# Designing a nanobody against a PRC-barrel domain protein

The target is a PRC-barrel domain protein from Candidatus Thermoplasmatota: MAPEVMFLSELRGKTVLTEDGELLGKLDNVEIDTETGEIKHLLVVTEGEAEAAKKGFERDSKGRLKIPFKNMKAIKDVIMIEVGKKGFI

The starting binder is a nanobody: QVQLVESGGGLVQPGRSLRLSCAASGYTLSGKLTAWYRQAPGKQRELVASIGKKGNTGYADSVKGRFTISRDNGKNTVYLQMNSLKPEDTAVYYCNVVDDDYWGQGTQVTVSS

Predicted starting complex, target first:
Amino acid sequence: MAPEVMFLSELRGKTVLTEDGELLGKLDNVEIDTETGEIKHLLVVTEGEAEAAKKGFERDSKGRLKIPFKNMKAIKDVIMIEVGKKGFI
Amino acid sequence: QVQLVESGGGLVQPGRSLRLSCAASGYTLSGKLTAWYRQAPGKQRELVASIGKKGNTGYADSVKGRFTISRDNGKNTVYLQMNSLKPEDTAVYYCNVVDDDYWGQGTQVTVSS
Repeated sequence: MAPEVMFLSELRGKTVLTEDGELLGKLDNVEIDTETGEIKHLLVVTEGEAEAAKKGFERDSKGRLKIPFKNMKAIKDVIMIEVGKKGFI
Repeated sequence: QVQLVESGGGLVQPGRSLRLSCAASGYTLSGKLTAWYRQAPGKQRELVASIGKKGNTGYADSVKGRFTISRDNGKNTVYLQMNSLKPEDTAVYYCNVVDDDYWGQGTQVTVSS
């Protein structure tokens, strides 16, 4: 059984979209938990006009979006992110 | 036996327009995240435009204001209207259903004087 392997260099630069087709930007880096090795956040340099979706995420000190890894739905040619519904929309 | 068939590509002069179509059979495009990608020789495939489950759209910065993605649910077809074409837009254009990773075979767009 061959293991599946993905390098950070293969992830960097991928376009990050919401499942509604909104462009968030490009993946720059990931945050990992140094005790467990778990990926905690995707760090995205913002592009495009999806301001409402971008406001749903915190930013780091460099202004990159911090997207919890659990929001990631798929990694293909793009990274697809699930964004929760707002209560009033 | 899902099929995505792109059409509308061709050779055009800079500044002209083309409209690409992606017709689906065996699969319903309504409510799905669908995108157009392009790949120029020797380059990685890049996203050009996307249309989401609710009809929201996204565009790469390089095409914003020139390209428009749309979907006609009655015809089960997604379109890419490409205006003010530049030589840098030369590529094979692919239709992709992101949710289920279906791809068309691509249509060549060549912009050259």

The site includes the target's acidic E19–L23 loop, a second acidic loop at E47–A50, and a stretch from A74 to M80 where hydrophobic residues flank K76 and D77. The nanobody meets it with both CDR and framework residues, numbered sequentially rather than by an antibody scheme. All structures and binding changes here are computed, and none is confirmed by measurement.

## Step 1

What does D to E at position 100 do to the binder's affinity for the target?

Result: Nothing meaningful; predicted affinity holds steady. In CDR3, D100 only grazes the target's K76, and the longer glutamate finds no lasting partner. The starting design stays.

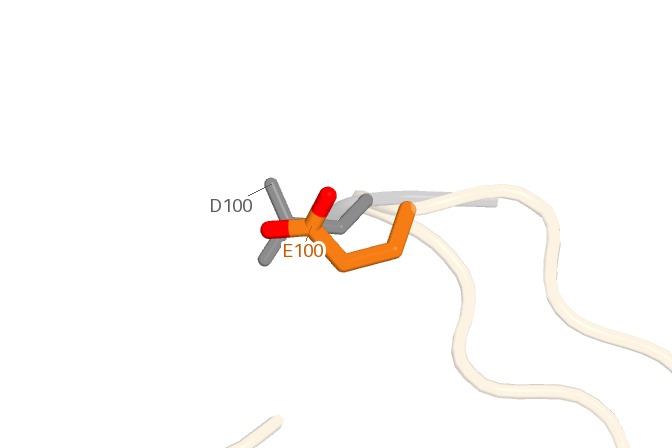
D to E at position 100, with no target residue near enough to draw; close-ups show old side chains in gray, new ones in orange and target residues in blue. Throughout, dashed lines are the polar contacts of just the one model drawn; a bond that most other predictions lack is treated as absent in the text.

## Step 2

Could Y to R at position 59 and D to M at position 99 give the binder a tighter hold?

Result: Yes, a tighter predicted hold. In CDR2, Y59 merely brushes the target's L23, whereas arginine forms a salt bridge with its E49. In CDR3, methionine trades slight contact with the target's K76 for packing against A74 and M80. Binder D61 also gains contacts with the target's E47 and G48, while binder L33 leaves M80.

Both mutations suit their surroundings, a positive charge by an acidic loop and a nonpolar chain on a hydrophobic patch, so the credit cannot be divided. This becomes the best design so far.

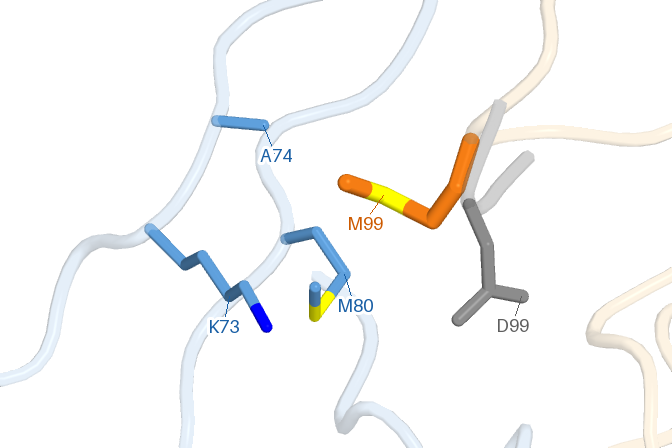
D to M at position 99, with target K73, A74 and M80.

## Step 3

Predict the direction in which G to L at position 52 and K to H at position 54 shift affinity.

Result: Downward; predicted affinity drops sharply, and no reliable pose emerges. Binder G52 lies lightly against the target's E19–G21, and binder K54 rests on D20. Leucine may fit this polar turn poorly, and histidine gives up a full positive charge near acidic residues. Neither mutation is kept.

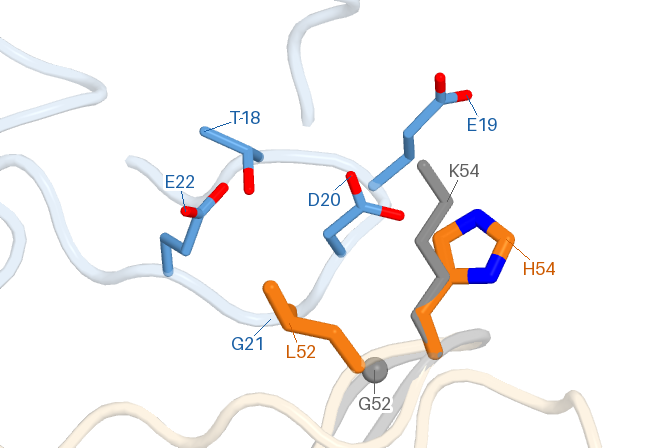
G to L at position 52 and K to H at position 54, overlaid on the earlier pose with target T18–E22.

## Step 4

Does binding survive G to P at position 52 intact?

Result: No, it is predicted to weaken greatly, with no dependable pose. Proline restricts the backbone and cannot donate a hydrogen bond, which may distort CDR2 where it meets the target's E19–G21. Glycine stays.

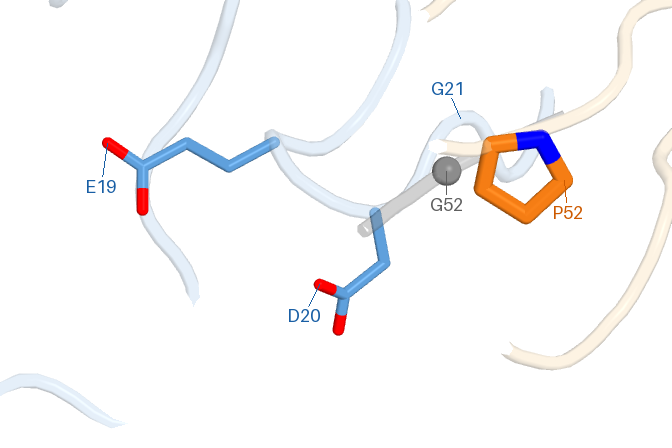
G to P at position 52, with target E19, D20 and G21.

## Step 5

After G to S at position 52 and R to Y at position 59, does binding go down?

Result: Yes, predicted binding falls steeply, and the pose becomes uncertain. Restoring tyrosine removes the salt bridge to the target's E49. The starting design has a pose with that tyrosine, so serine beside the target's E19–G21 may share the blame. Both are discarded.

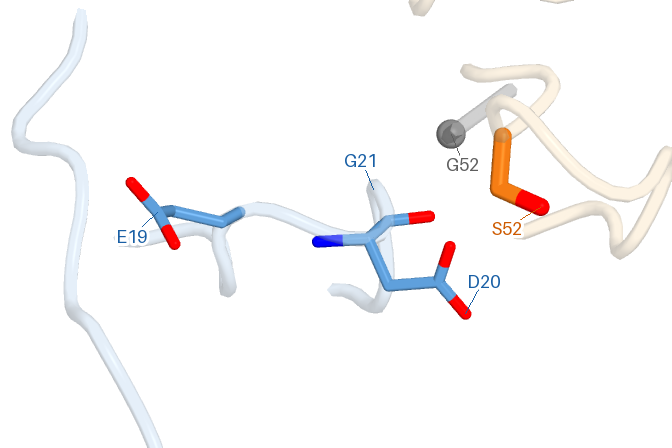
G to S at position 52, with target E19, D20 and G21.

## Step 6

Will L to H at position 33, K to R at position 54 and M to W at position 99 let the binder engage more strongly?

Result: No, far less strongly in the prediction, which settles on no pose. Binder L33, in CDR1, skims the target's T18, E19, G21 and M80; K54 contacts its D20, and M99 its A74 and M80. Polar histidine or bulky tryptophan could disrupt the packing around M80, but the cause is unresolved. None is kept.

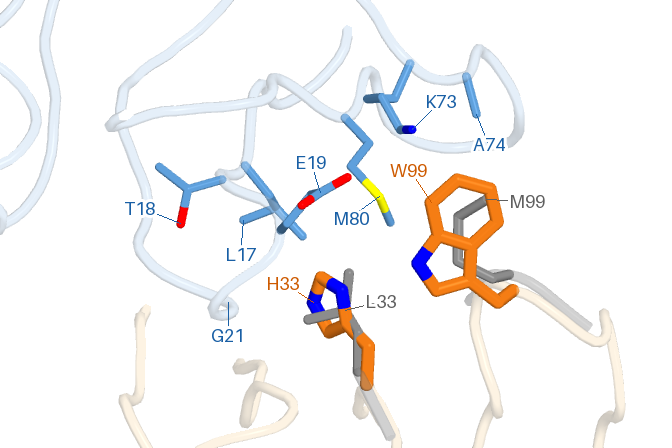
M to W at position 99 and L to H at position 33, with target residues including E19, A74 and M80.

## Step 7

What do G to Q at position 52, N to H at position 56 and V to W at position 98 do to affinity?

Result: They lower predicted affinity greatly, leaving no trustworthy pose. Binder G52 and N56 sit by the target's D20, and binder V98 grazes its K76 and V78. All three replacements are larger, so crowding is plausible. The step 2 design stands.

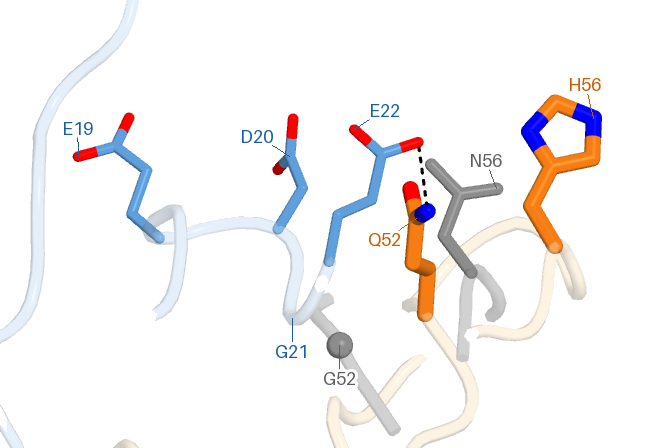
G to Q at position 52 and N to H at position 56, with target E19–E22.

## Step 8

Could G to D at position 58 give the binder a tighter hold?

Result: Yes, the modelled hold is tighter. In CDR2, G58 makes a backbone-to-backbone hydrogen bond with the target's G21. Aspartate instead hydrogen-bonds to the backbone of the target's L23, E49 and A50 and packs against E22, L23 and G48. Binder L33, L47 and R59 gain packing, though L47 leaves the target's V78 and M99 leaves its A74.

An acid beside the target's E49 looks unpromising, but a carboxylate is a good acceptor for backbone NH groups. Tying into both loops probably outweighs the repulsion. The mutation is carried forward.

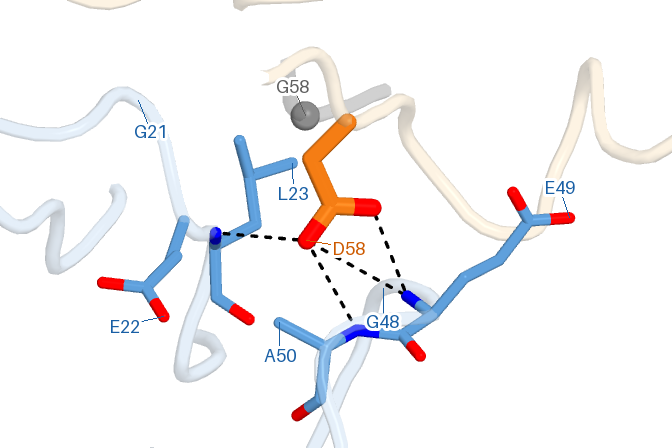
G to D at position 58, with target G21–L23 and G48–A50.

## Step 9

Predict the direction in which D to Y at position 58 and R to P at position 59 shift affinity.

Result: Downward; affinity is expected to drop heavily, and no convincing pose remains. The pair removes both the aspartate that grips the target's backbone and the arginine that pairs with its E49. A large ring and a rigid proline are unlikely substitutes, and neither is kept.

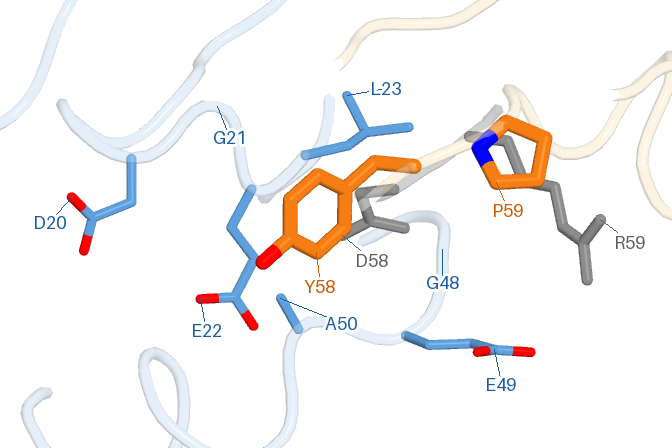
D to Y at position 58 and R to P at position 59, with target D20–L23 and G48–A50.

## Step 10

Does binding survive R to D at position 59 intact?

Result: No, predicted binding weakens. The salt bridge and packing with the target's E49 vanish, and aspartate only brushes its L23 and G48. Neighboring binder D58 also loses packing against the target's E22 and G48. This single change suggests that the acidic loop favors a long, positive side chain here. Arginine stays.

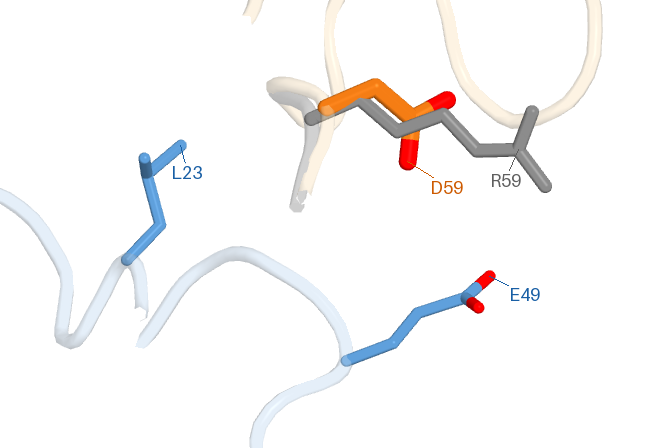
R to D at position 59, with target L23 and E49.

## Step 11

After T to D at position 28, T to V at position 34 and G to N at position 52, does binding go down?

Result: No, predicted binding goes up instead. The CDR1 positions 28 and 34 have no stable target contact before or after. Where glycine only skims the target's E19–G21, N52 hydrogen-bonds to the backbone of D20. Binder Q44 gains a bond to the target's R12 backbone, and binder L47 regains V78. Binder L33 shifts from the target's E19 and M80 to G21, and Y37 leaves D77.

Position 52 evidently can hold a side chain. Asparagine may have the reach and polarity that the earlier replacements lack, although the CDR1 mutations could contribute indirectly. All three join the best design so far.

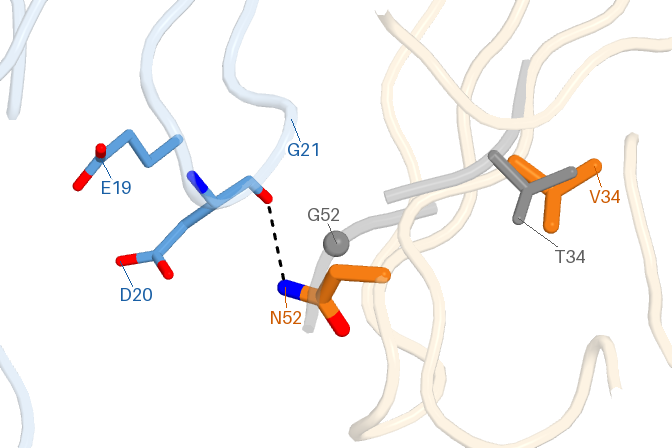
G to N at position 52 and T to V at position 34, with target E19, D20 and G21.

## Step 12

Will D to N at position 100 let the binder engage more strongly?

Result: No, the prediction is much weaker engagement. Neither residue holds a steady target contact, so direct contacts do not explain the drop. CDR3 may shift: binder M99 loses the target's A74 and K76, and binder D101 approaches the like-charged D77. Binder L47 also loses V78. Aspartate stays.

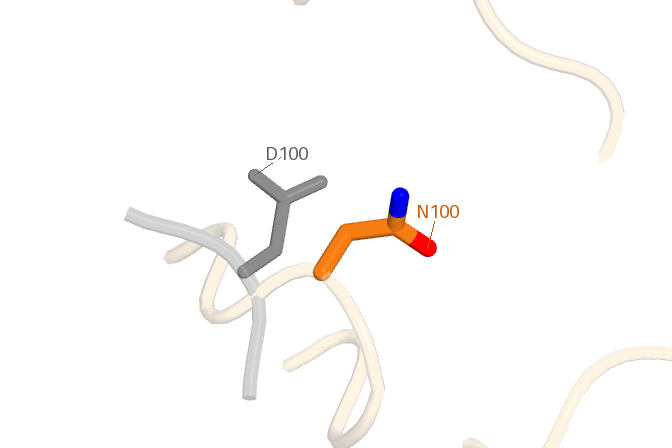
D to N at position 100, with no target residue near enough to draw.

## Step 13

What does D to E at position 58 do to affinity?

Result: It lowers computed affinity sharply, and no reliable pose is found. Glutamate keeps the charge but adds a carbon, probably pushing the carboxylate out of line with the backbone of the target's L23, E49 and A50. It is not kept.

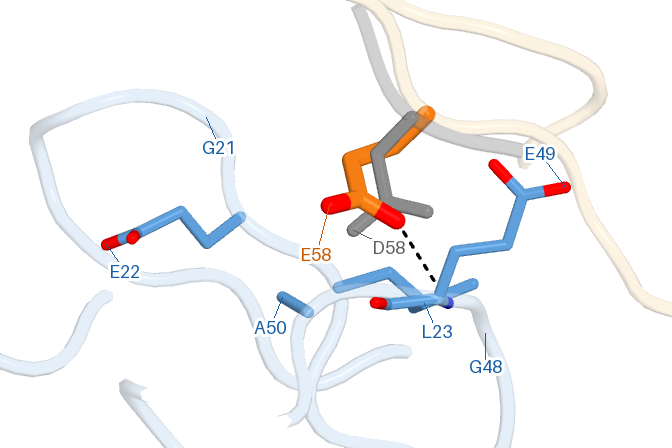
D to E at position 58, with target G21–L23 and G48–A50.

## Step 14

Could R to G at position 59 and D to N at position 101 give the binder a tighter hold?

Result: No, a far looser predicted hold, without a settled pose. Two salt bridges are removed at once, binder R59 with target E49 and binder D101 with target K76. Either loss could matter, and both mutations are dropped.

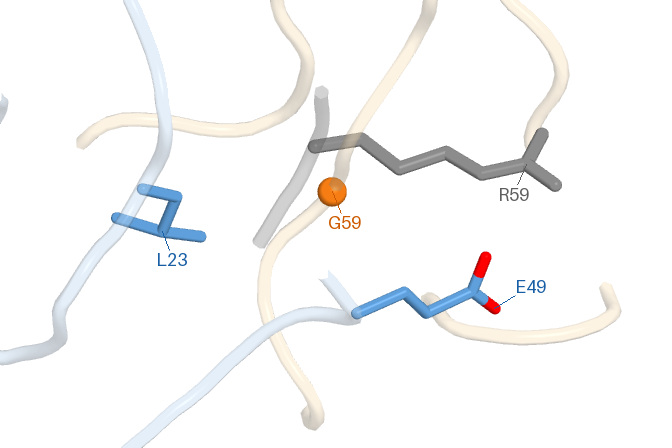
R to G at position 59, with target L23 and E49.

## Step 15

Predict the direction in which D to N at position 58 shifts affinity.

Result: Downward; predicted affinity plunges, and the pose is uncertain. Asparagine keeps the size and removes the repulsion from the target's E49, but swaps an accepting oxygen for a donating NH2. Together with step 13, this suggests that the target's backbone needs both aspartate's length and its carboxylate. D58 stays.

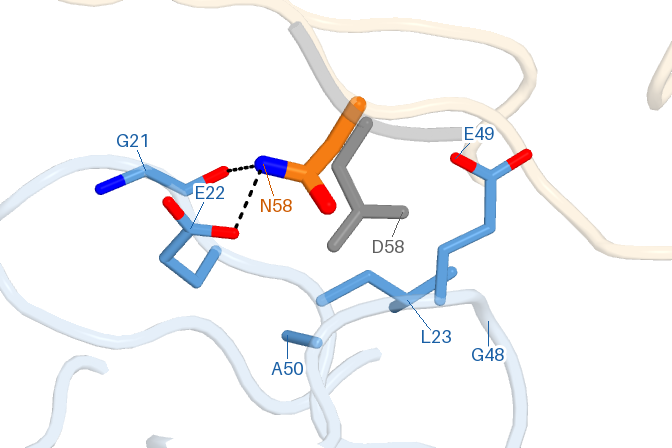
D to N at position 58, with target G21–L23 and G48–A50.

## Step 16

Does binding survive D to S at position 58, M to N at position 99 and D to Y at position 101 intact?

Result: No, it weakens in the model. Serine keeps the backbone bond to the target's L23 but not those to E49 and A50. Binder N99 bonds to the backbone of the target's D77 and V78 but gives up A74 and M80, and Y101 loses the salt bridge to K76. Binder L47 loses packing too. A new salt bridge from binder K64 to target E49 apparently cannot compensate, and none of the three is kept.

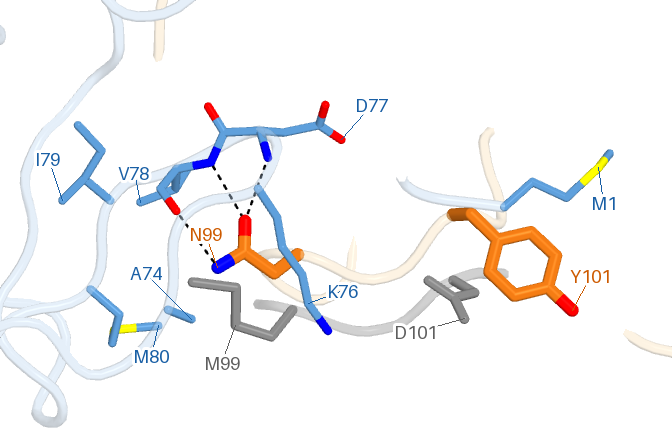
M to N at position 99 and D to Y at position 101, with target residues including A74, K76–V78 and M80.

## Step 17

After D to G at position 58 and M to D at position 99, does binding go down?

Result: Yes, it is predicted to fall a long way, with no dependable pose. Both mutations restore starting residues. Glycine has no side chain to link the target's two acidic loops, and aspartate puts a charge where methionine covers its A74, V78 and M80. The step 11 design stands.

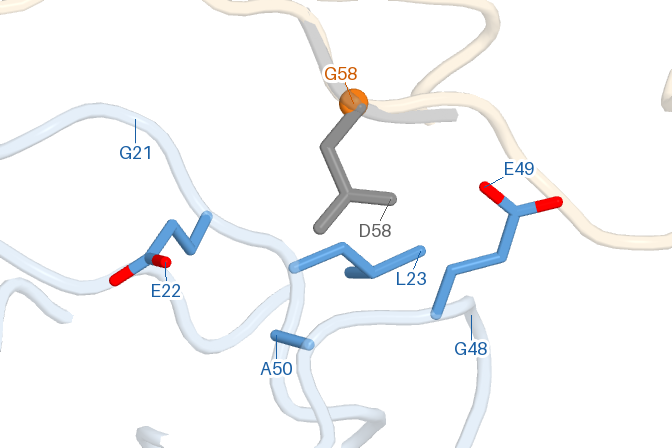
D to G at position 58, with target G21–L23 and G48–A50.

## Step 18

Will M to F at position 99 and D to R at position 101 let the binder engage more strongly?

Result: No, much less strongly by prediction. Phenylalanine keeps methionine's partners and adds the target's I75, but arginine forfeits the salt bridge to K76 and finds no replacement. Binder Q44 and L47 also lose the target's R12 and L23. The charge reversal is the likelier cause, though phenylalanine is never tested alone. Neither is kept.

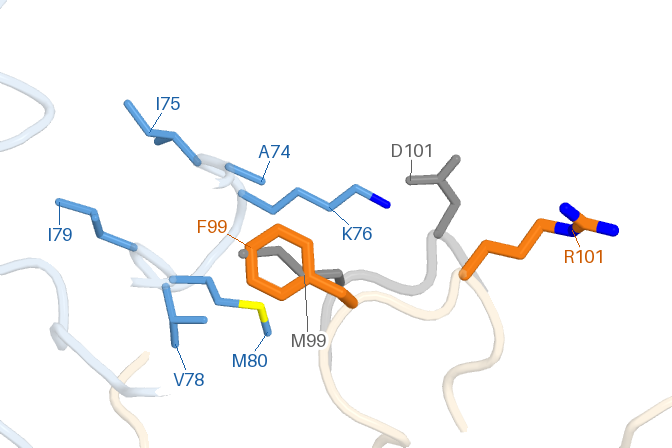
M to F at position 99 and D to R at position 101, with target A74–K76 and V78–M80.

## Step 19

What do L to V at position 33 and S to T at position 50 do to affinity?

Result: They lower predicted affinity greatly. Valine adds the target's D20 to leucine's contact with G21, while threonine keeps serine's bond to the G21 backbone and packs against L17 and G21. Farther away, binder Q44, L47 and M99 lose the target's R12, L23 and A74 respectively, though M99 gains E19. The two beta-branched side chains may tilt the binder, trading distant contacts for local ones. Both are discarded.

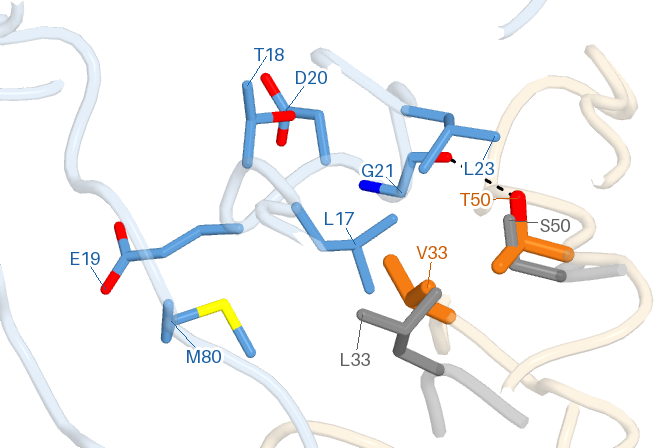
L to V at position 33 and S to T at position 50, with target residues including L17, D20 and G21.

## The final design

The best design overall comes from step 11 and is predicted to bind far better than the start, with a confidently modelled interface. It carries the new residues D28, V34, N52, D58, R59 and M99.

Final sequence: QVQLVESGGGLVQPGRSLRLSCAASGYDLSGKLVAWYRQAPGKQRELVASINKKGNTDRADSVKGRFTISRDNGKNTVYLQMNSLKPEDTAVYYCNVVMDDYWGQGTQVTVSS

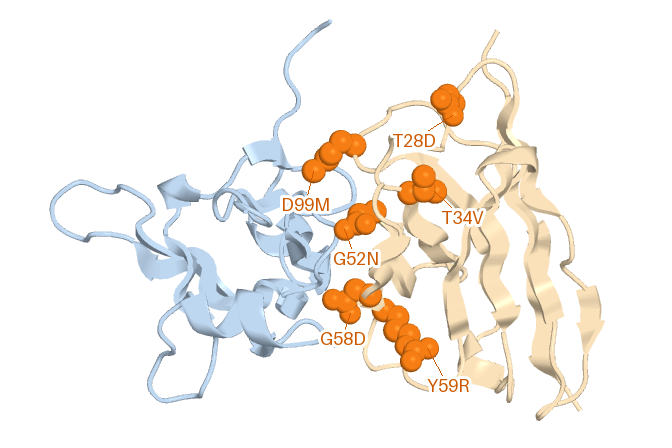
The final complex, with the target pale blue, the binder pale orange and side chains that differ from the start as orange spheres.

## What this target wants

The predictions favor a CDR2 that hydrogen-bonds to the target's loop backbone. Binder D58 has the clearest support, linking the target's L23, E49 and A50. Binder S50 and N52 hold the backbone of G21 and D20, and a positive R59 pairs with the target's E49.

In CDR3, they favor a hydrophobic side chain such as methionine at 99, over the target's A74, V78 and M80, and an acid at 101 facing its K76. Position 100 appears to need an acid too, despite having no steady contact. The framework completes the interface, with binder L47 and Y37 against the target's V78, W103 against D77, E46 paired with K26, and Q44 bonded to the R12 backbone.

The predictions argue against replacing D58 even with a close relative, putting an acid at 59 or proline at 52, and removing the negative charge at 100. With less certainty, because the mutations come in groups, they disfavor other replacements tried at 52, polar residues at 99, loss of the acid at 101, and beta-branching at 33 and 50 together. Extra local contacts do not ensure better predicted binding when the rest of the interface loosens.